The target, odorant binding protein 5 from Acrididae: MDKGTTAALTASLLIVVAAVHTQALSLEQLRQTSKIVRNMCLKKTSVDLALVEGIQEGKFPDDQNLKCYMKCCMGAMQVLRQGRYNVNAAKNQAEKMLPPDLKDRFIAMLDACSDQAVGEDDCEMAYQLTKCSYEADKEIFLFP

The starting design, a 64-residue minibinder: SAAAREEILLKLMSKEVEELGEIALGLDSDGKEVIRRKMEAVAEKYNVPNLQQIVRGAKIFLLN

Predicted starting complex, target first:
């Protein structure tokens, strides 16, 4: 294998590793924080872990424990306070955590779902907000 | 090995940060500030890079 081939393979690997490493650090940080929230809310609700694992895949069965798990997560992150969608808190978190191009998409998702902050049941409101957020932008959707 | 010790320490301290976060859920802003200081102390004391990332995320999501 000559020097040109070795250099090309090394450069290609470094580019992929750097891109994955940069994205993985951001995603890994979010994933680790999400584990803290998930563990707390699993303890506080009777939700089946399999249902929780389905959220990121867009699986939203009509299960009351899942809906209340979603409420627990949003409340812990102060996105949902006293039955109200606190969109400004969610935008502030996005400003601190996300790269600029993902930040704009996340904020657009939050704004698209701002009219879902109605309802008599906080668990149902959280459920509708989660579904709206997933449908608004499946690629950046992230839930504990 | 050093890598194995770091992984074990990360698991243990991540659980402590989780417990602190659960306590913080029931506190007002002054109480949340106390918890923030405790989480920062955990991250500084053990100086594990992934733990500092976990604490940073917890501060943003749980303690603001």
């Amino acid at each position: 294998m000559d020097k040109g081939t070795t250099a090309a393979l090394t450069a290609s690997l470094l580019i992929v590793v750097a891109a994955v490493h940069t994205q993985a650090l951001s995603l890994e940080q979010l994933r680790q924080t999400s584990k803290i929230v998930r563990n707390m809310c699993l303890k506080k609700t009777s939700v089946d872990l399999a249902l929780v694992e389905g959220i990121q895949e867009g699986k939203f069965p009509d299960d009351q424990n899942l809906k209340c798990y979603m409420k627990c997560c949003m409340g812990a992150m102060q996105v949902l306070r006293q039955g109200r969608y606190n969109v400004n808190a969610a935008k502030n978190q996005a400003e601190k955590m996300l790269p600029p191009d993902l930040k704009d998409r996340f904020i657009a998702m939050l704004d698209a779902c701002s009219d879902q902050a109605v309802g008599e049941d906080d668990c149902e409101m959280a459920y509708q907000l989660t579904k709206c957020s997933y449908e608004a932008d499946k690629e950046i959707f992230l839930f504990p | 090995s050093a890598a194995a010790r770091e992984e074990i320490l990360l698991k243990l301290m991540s659980k402590e940060v989780e417990e602190l976060g659960e306590i913080a859920l029931g506190l007002d802003s002054d109480g949340k500030e106390v918890i923030r200081r405790k989480m920062e102390a955990v991250a500084e004391k053990y100086n594990v890079p992934n733990l500092q990332q976990i604490v940073r995320g917890a501060k943003i999501f749980l303690l603001n």

The site on the target is mostly helical. Its nonpolar side chains include Ile36, Met40, Ala76, Met77 and Met97, accompanied by polar residues such as Gln29, Gln32, Lys43 and, in a loop, Gln78. The binder meets this surface mainly with helices 1 and 3. All structures and shifts in binding described here are predictions, not measurements. Each step makes one change to the template, the best design so far.

## Step 1: E18D

The likely effect of E18D is that binding gets weaker. In helix 1 of the template, Glu18 lies against target Ile36 and Asn39 and forms a salt bridge with target Lys43. Aspartate keeps the charge but is one methylene shorter, so it may not reach these partners, although the variant cannot be placed reliably enough to tell. Glu18 stays.

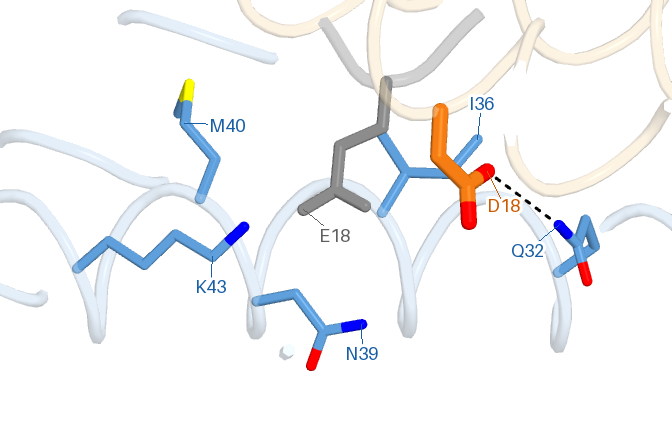
E18D near target Ile36, Asn39 and Lys43, with the old side chain in gray, the new one in orange and target residues in blue. In every panel, a dashed line is a polar contact in that particular model; the description keeps to bonds found in a majority of the models.

## Step 2: K32H

In this binder, K32H is predicted to leave binding about the same. Lys32, in binder helix 2, only grazes target Gln78, so there is probably little to lose. The model is unsure how the histidine variant docks, and the template keeps lysine.

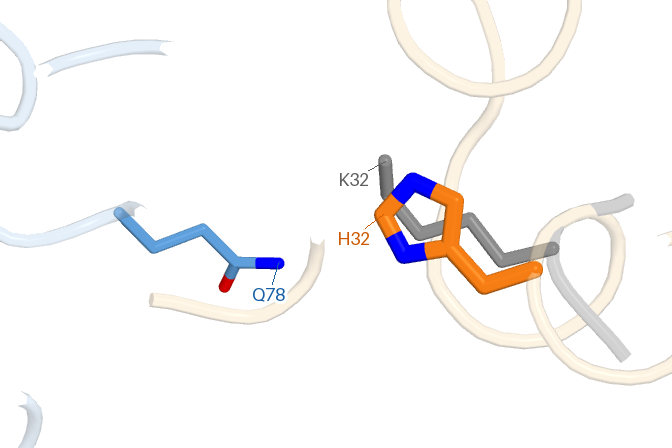
K32H beside target Gln78, with the variant superimposed on the template's pose.

## Step 3: I54S

For complex formation, the computed consequence of I54S is a loss. Ile54, in binder helix 3, rests on target Gln32 and Ile36. Small, polar serine presumably cannot supply the same packing, though there is no dependable pose to confirm this. Ile54 is retained.

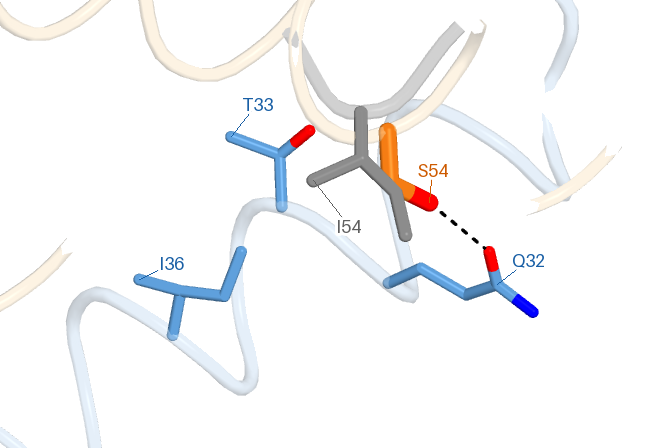
I54S with target Gln32, Thr33 and Ile36.

## Step 4: F61L

The expected effect of F61L is much stronger binding. Phe61, in binder helix 3, contacts target Leu30, Thr33, Met77 and Met97. Leucine keeps the last three and exchanges Leu30 for target Gln93, while binder Leu62 gains a backbone hydrogen bond to target Gln78. A smaller, more flexible hydrophobic side chain may fit better against the methionines and let the helix settle. F61L enters the template.

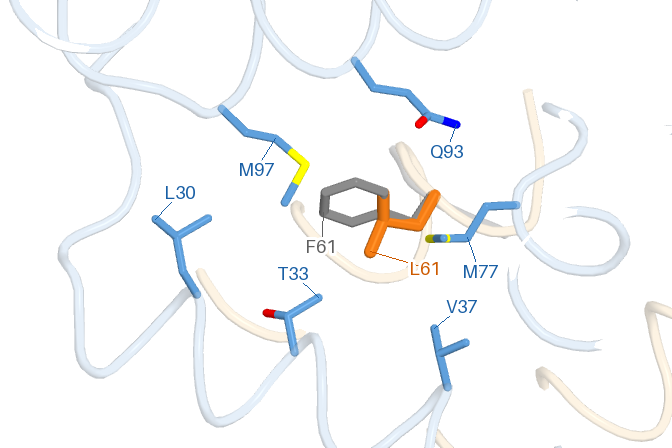
F61L among target Leu30, Thr33, Met77, Gln93 and Met97.

## Step 5: L62F

In this binder, L62F sharply reduces predicted binding. Leu62 of helix 3 sits against target Met40 and Ala76, besides making its backbone hydrogen bond to target Gln78. An aromatic ring may be too bulky for this arrangement, but the variant's placement is uncertain. Leucine remains.

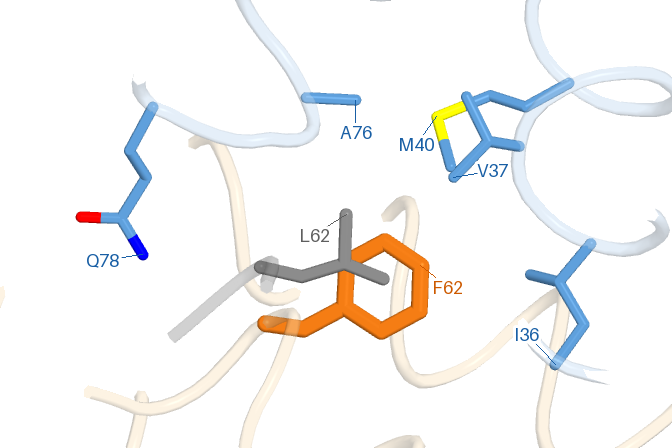
L62F near target Met40, Ala76 and Gln78.

## Step 6: L61I

The modelled consequence of L61I is a loss of affinity. Like leucine, isoleucine touches target Thr33, Met77, Gln93 and Met97, so the contacts do not explain the difference. Branching at the beta carbon, next to the backbone, may suit this helical position less well. The template keeps Leu61.

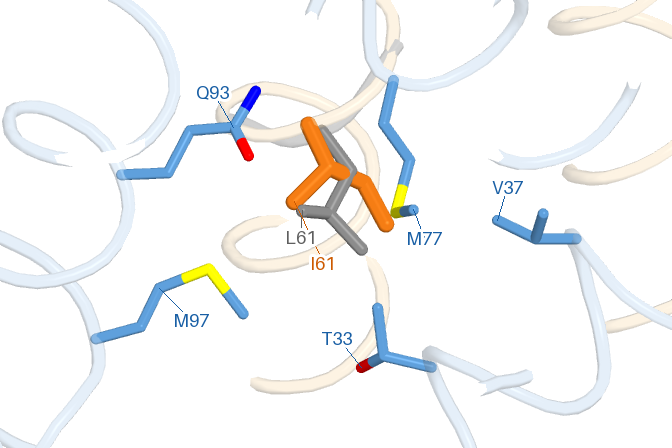
L61I among target Thr33, Met77, Gln93 and Met97.

## Step 7: L61Q

With L61Q, binding is expected to get neither stronger nor weaker. However, the binder docks differently, and Gln61 has no consistent target contact in place of leucine's packing. The tie therefore does not show that glutamine suits the surface around target Met77 and Met97. The change is not adopted.

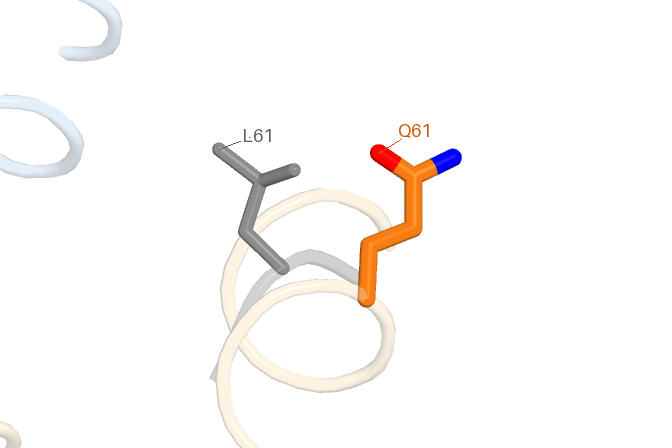
L61Q with the template superimposed on the variant's pose and no target residue near enough to draw.

## Step 8: I60M

Here, I60M is predicted to reduce binding greatly. Ile60, in binder helix 3, lies against target Gln93, Lys96 and Met97. Methionine keeps the latter two, but trades packing on Gln93 for a backbone hydrogen bond. Binder Leu61 also loses contact with target Gln93, and binder Arg56 loses its hydrogen bond to the backbone of target Lys96. The longer side chain seems to cost its neighbours more than the new bond repays. Ile60 stays.

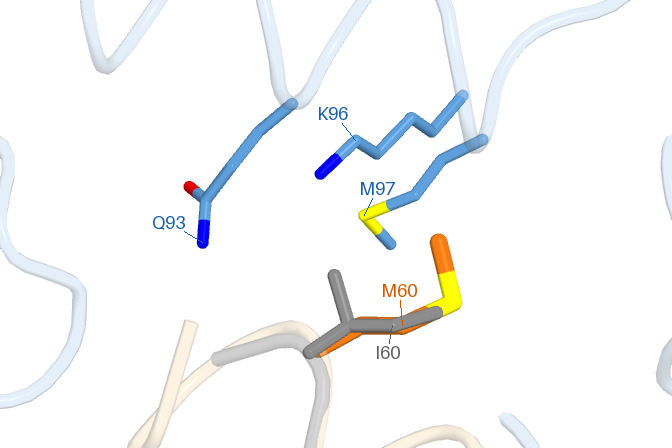
I60M with target Gln93, Lys96 and Met97.

## Step 9: R56S

For R56S, the computed result is a large loss in binding. From binder helix 3, Arg56 donates hydrogen bonds to the target backbone at Gln23 and Lys96. Serine is probably too short to do so, though no reliable pose emerges for the variant. Arginine is retained.

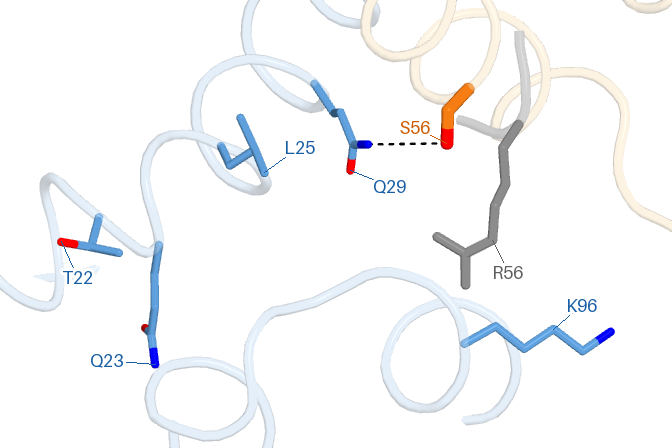
R56S near target Thr22, Gln23, Gln29 and Lys96.

## Step 10: L25F

The predicted effect of L25F is weaker binding. At this position in binder helix 1, leucine and phenylalanine both contact target Met40, Lys44 and Ala76. The ring may fit less comfortably, but the contacts alone give no reason for the decline. The template keeps leucine.

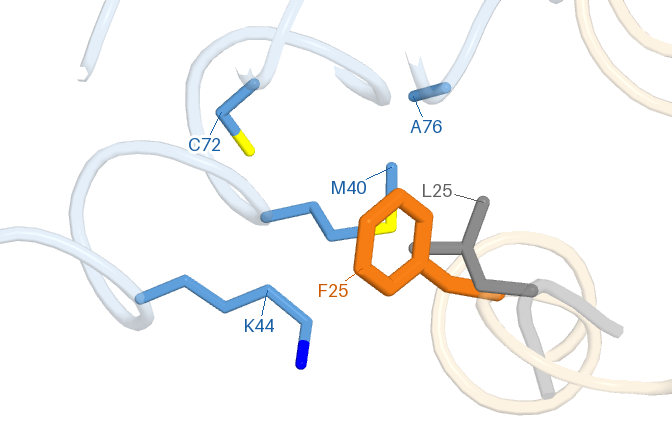
L25F with target Met40, Lys44, Cys72 and Ala76.

## Step 11: L61V

In this binder, L61V greatly reduces modelled binding. Valine still touches target Thr33, Met77 and Met97 and adds a backbone hydrogen bond to target Gln78. Binder Ile60 and Asn64 gain hydrogen bonds to target Gln93, and Asn64 also meets target Lys96.

Against these gains, binder positions 60 and 61 both stop packing against target Gln93, and binder Arg56 loses its bond to target Lys96. The same losses accompany I60M, which suggests that added hydrogen bonds do not make up for a disturbed fit here. Leu61 remains.

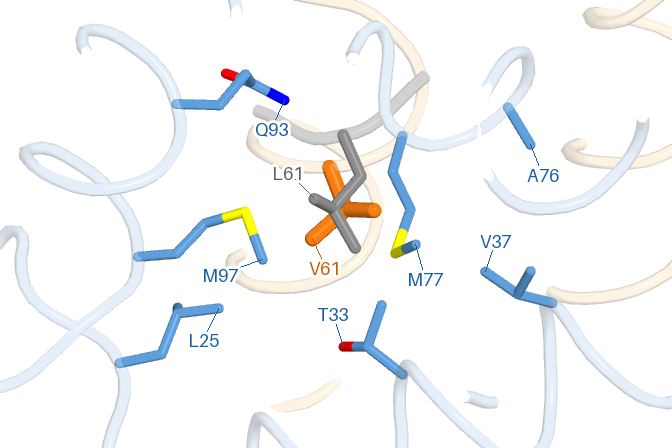
L61V among target Thr33, Met77, Gln93 and Met97.

## Step 12: E22V

For complex formation, the predicted consequence of E22V is a large gain. Glu22, in binder helix 1, rests on target Met40 and forms a salt bridge with target Lys43. Valine gives up the bridge but keeps the methionine contact. Elsewhere, binder Leu10, Val17 and Ile54 gain contacts with target Gln32, Ile36 and Gln29, respectively, while binder Leu61 leaves target Thr33.

A compact nonpolar group is plausibly a better neighbour for methionine than a carboxylate, and it may let more of helix 1 lie against the target. E22V joins F61L in the template.

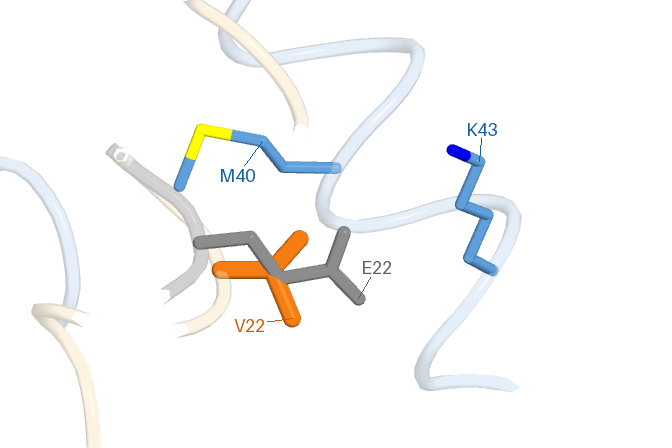
E22V beside target Met40 and Lys43.

## Step 13: L61Y

The expected effect of L61Y is much weaker binding. In the template, Leu61 contacts target Met77, Gln93 and Met97, with a backbone hydrogen bond to Gln93. The variant docks differently, its tyrosine merely brushing target Val17. Together with step 4, this suggests that aromatic rings fit the original site less well than leucine, which stays.

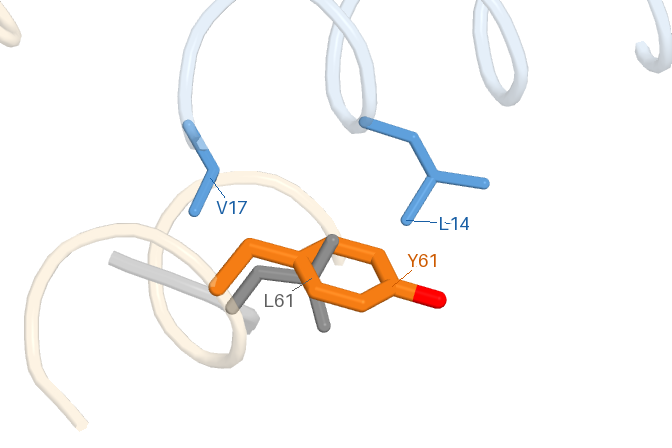
L61Y near target Leu14 and Val17, with the template superimposed on the variant's pose.

## Step 14: I54L

In this binder, I54L is computed to reduce binding sharply. Ile54 lies against target Gln29 and Gln32, whereas leucine meets target Thr10 in a different pose. Since both serine and leucine fall short, the position may depend on isoleucine's shape as well as its hydrophobicity. The template is unchanged.

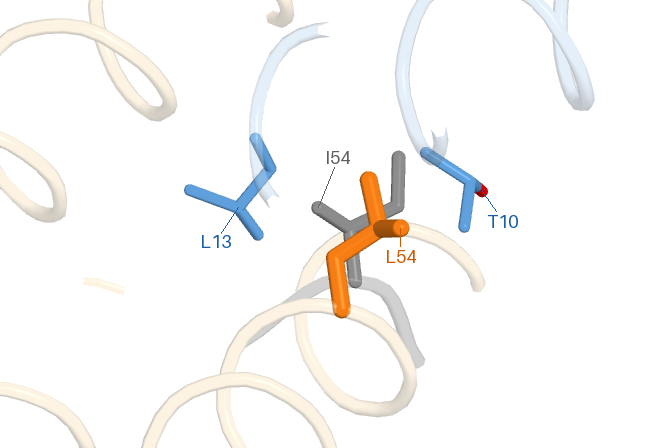
L54 of the I54L variant near target Thr10 and Leu13, with the template superimposed on the variant's pose.

## Step 15: L63E

The modelled consequence of L63E is a large loss of affinity. Leu63, in the binder's terminal loop, makes only glancing contact with target Gln78. With glutamate the pose changes, and the new residue finds no lasting partner. So slight an original contact does not account for the size of the loss. Leucine is kept.

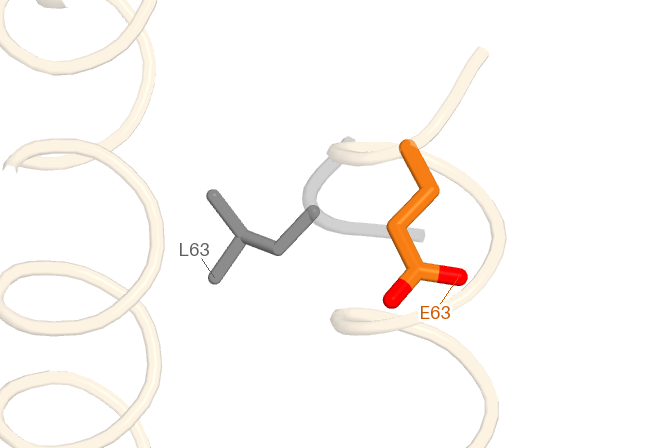
L63E with the template superimposed on the variant's pose and no target residue within drawing range.

## Step 16: L63T

With L63T, binding is predicted to get much weaker. Threonine replaces the leucine that skims target Gln78, and the variant cannot be docked with confidence. Because threonine is neutral, charge alone cannot explain both results at this position. Leucine may instead help to hold the end of binder helix 3 in shape, and it stays.

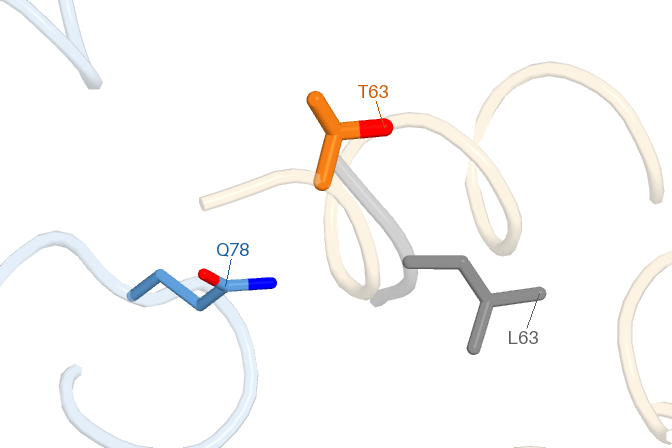
L63T beside target Gln78, with the variant superimposed on the template's pose.

## What the target wants from a binder

The best design carries F61L and E22V: SAAAREEILLKLMSKEVEELGVIALGLDSDGKEVIRRKMEAVAEKYNVPNLQQIVRGAKILLLN

Its interface is modelled with confidence, and its predicted binding is far stronger than that of the starting design.

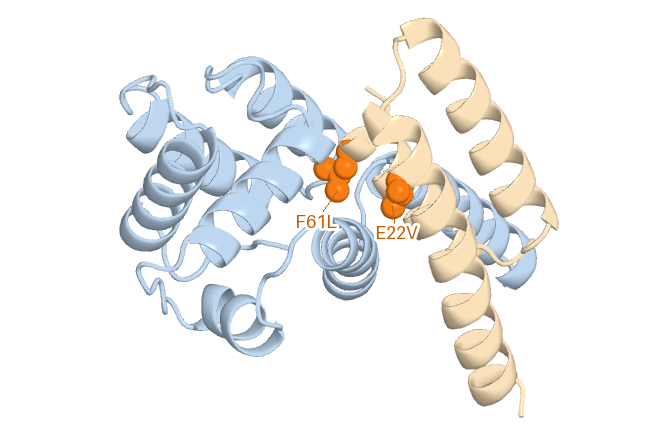
The whole final complex, with the target in pale blue, the binder in pale orange and the side chains of binder Val22 and Leu61 as orange spheres.

On binder helix 1, the predictions favor valine over glutamate at position 22, against target Met40, and leucine at 25, against target Met40, Lys44 and Ala76. At 18 they favor glutamate, which is long enough to pair with target Lys43.

On helix 3, they favor isoleucine at 54, beside target Gln29 and Gln32, and arginine at 56 to reach the target backbone. Binder Ile60, Leu61 and Leu62 together cover the target's Met40, Met77 and Met97, while backbone hydrogen bonds link this end of the binder to target Gln78 and Gln93. Leucine is also preferred at binder position 63, despite its minimal contact.

The predictions argue against aromatic rings at binder positions 25, 61 and 62, the shorter side chains tried at 18, 54 and 56, and polar replacements at 63. Even conservative exchanges, such as leucine at 54, methionine at 60, and isoleucine or valine at 61, lower predicted binding, so this surface appears to select aliphatic side chains by their exact shape.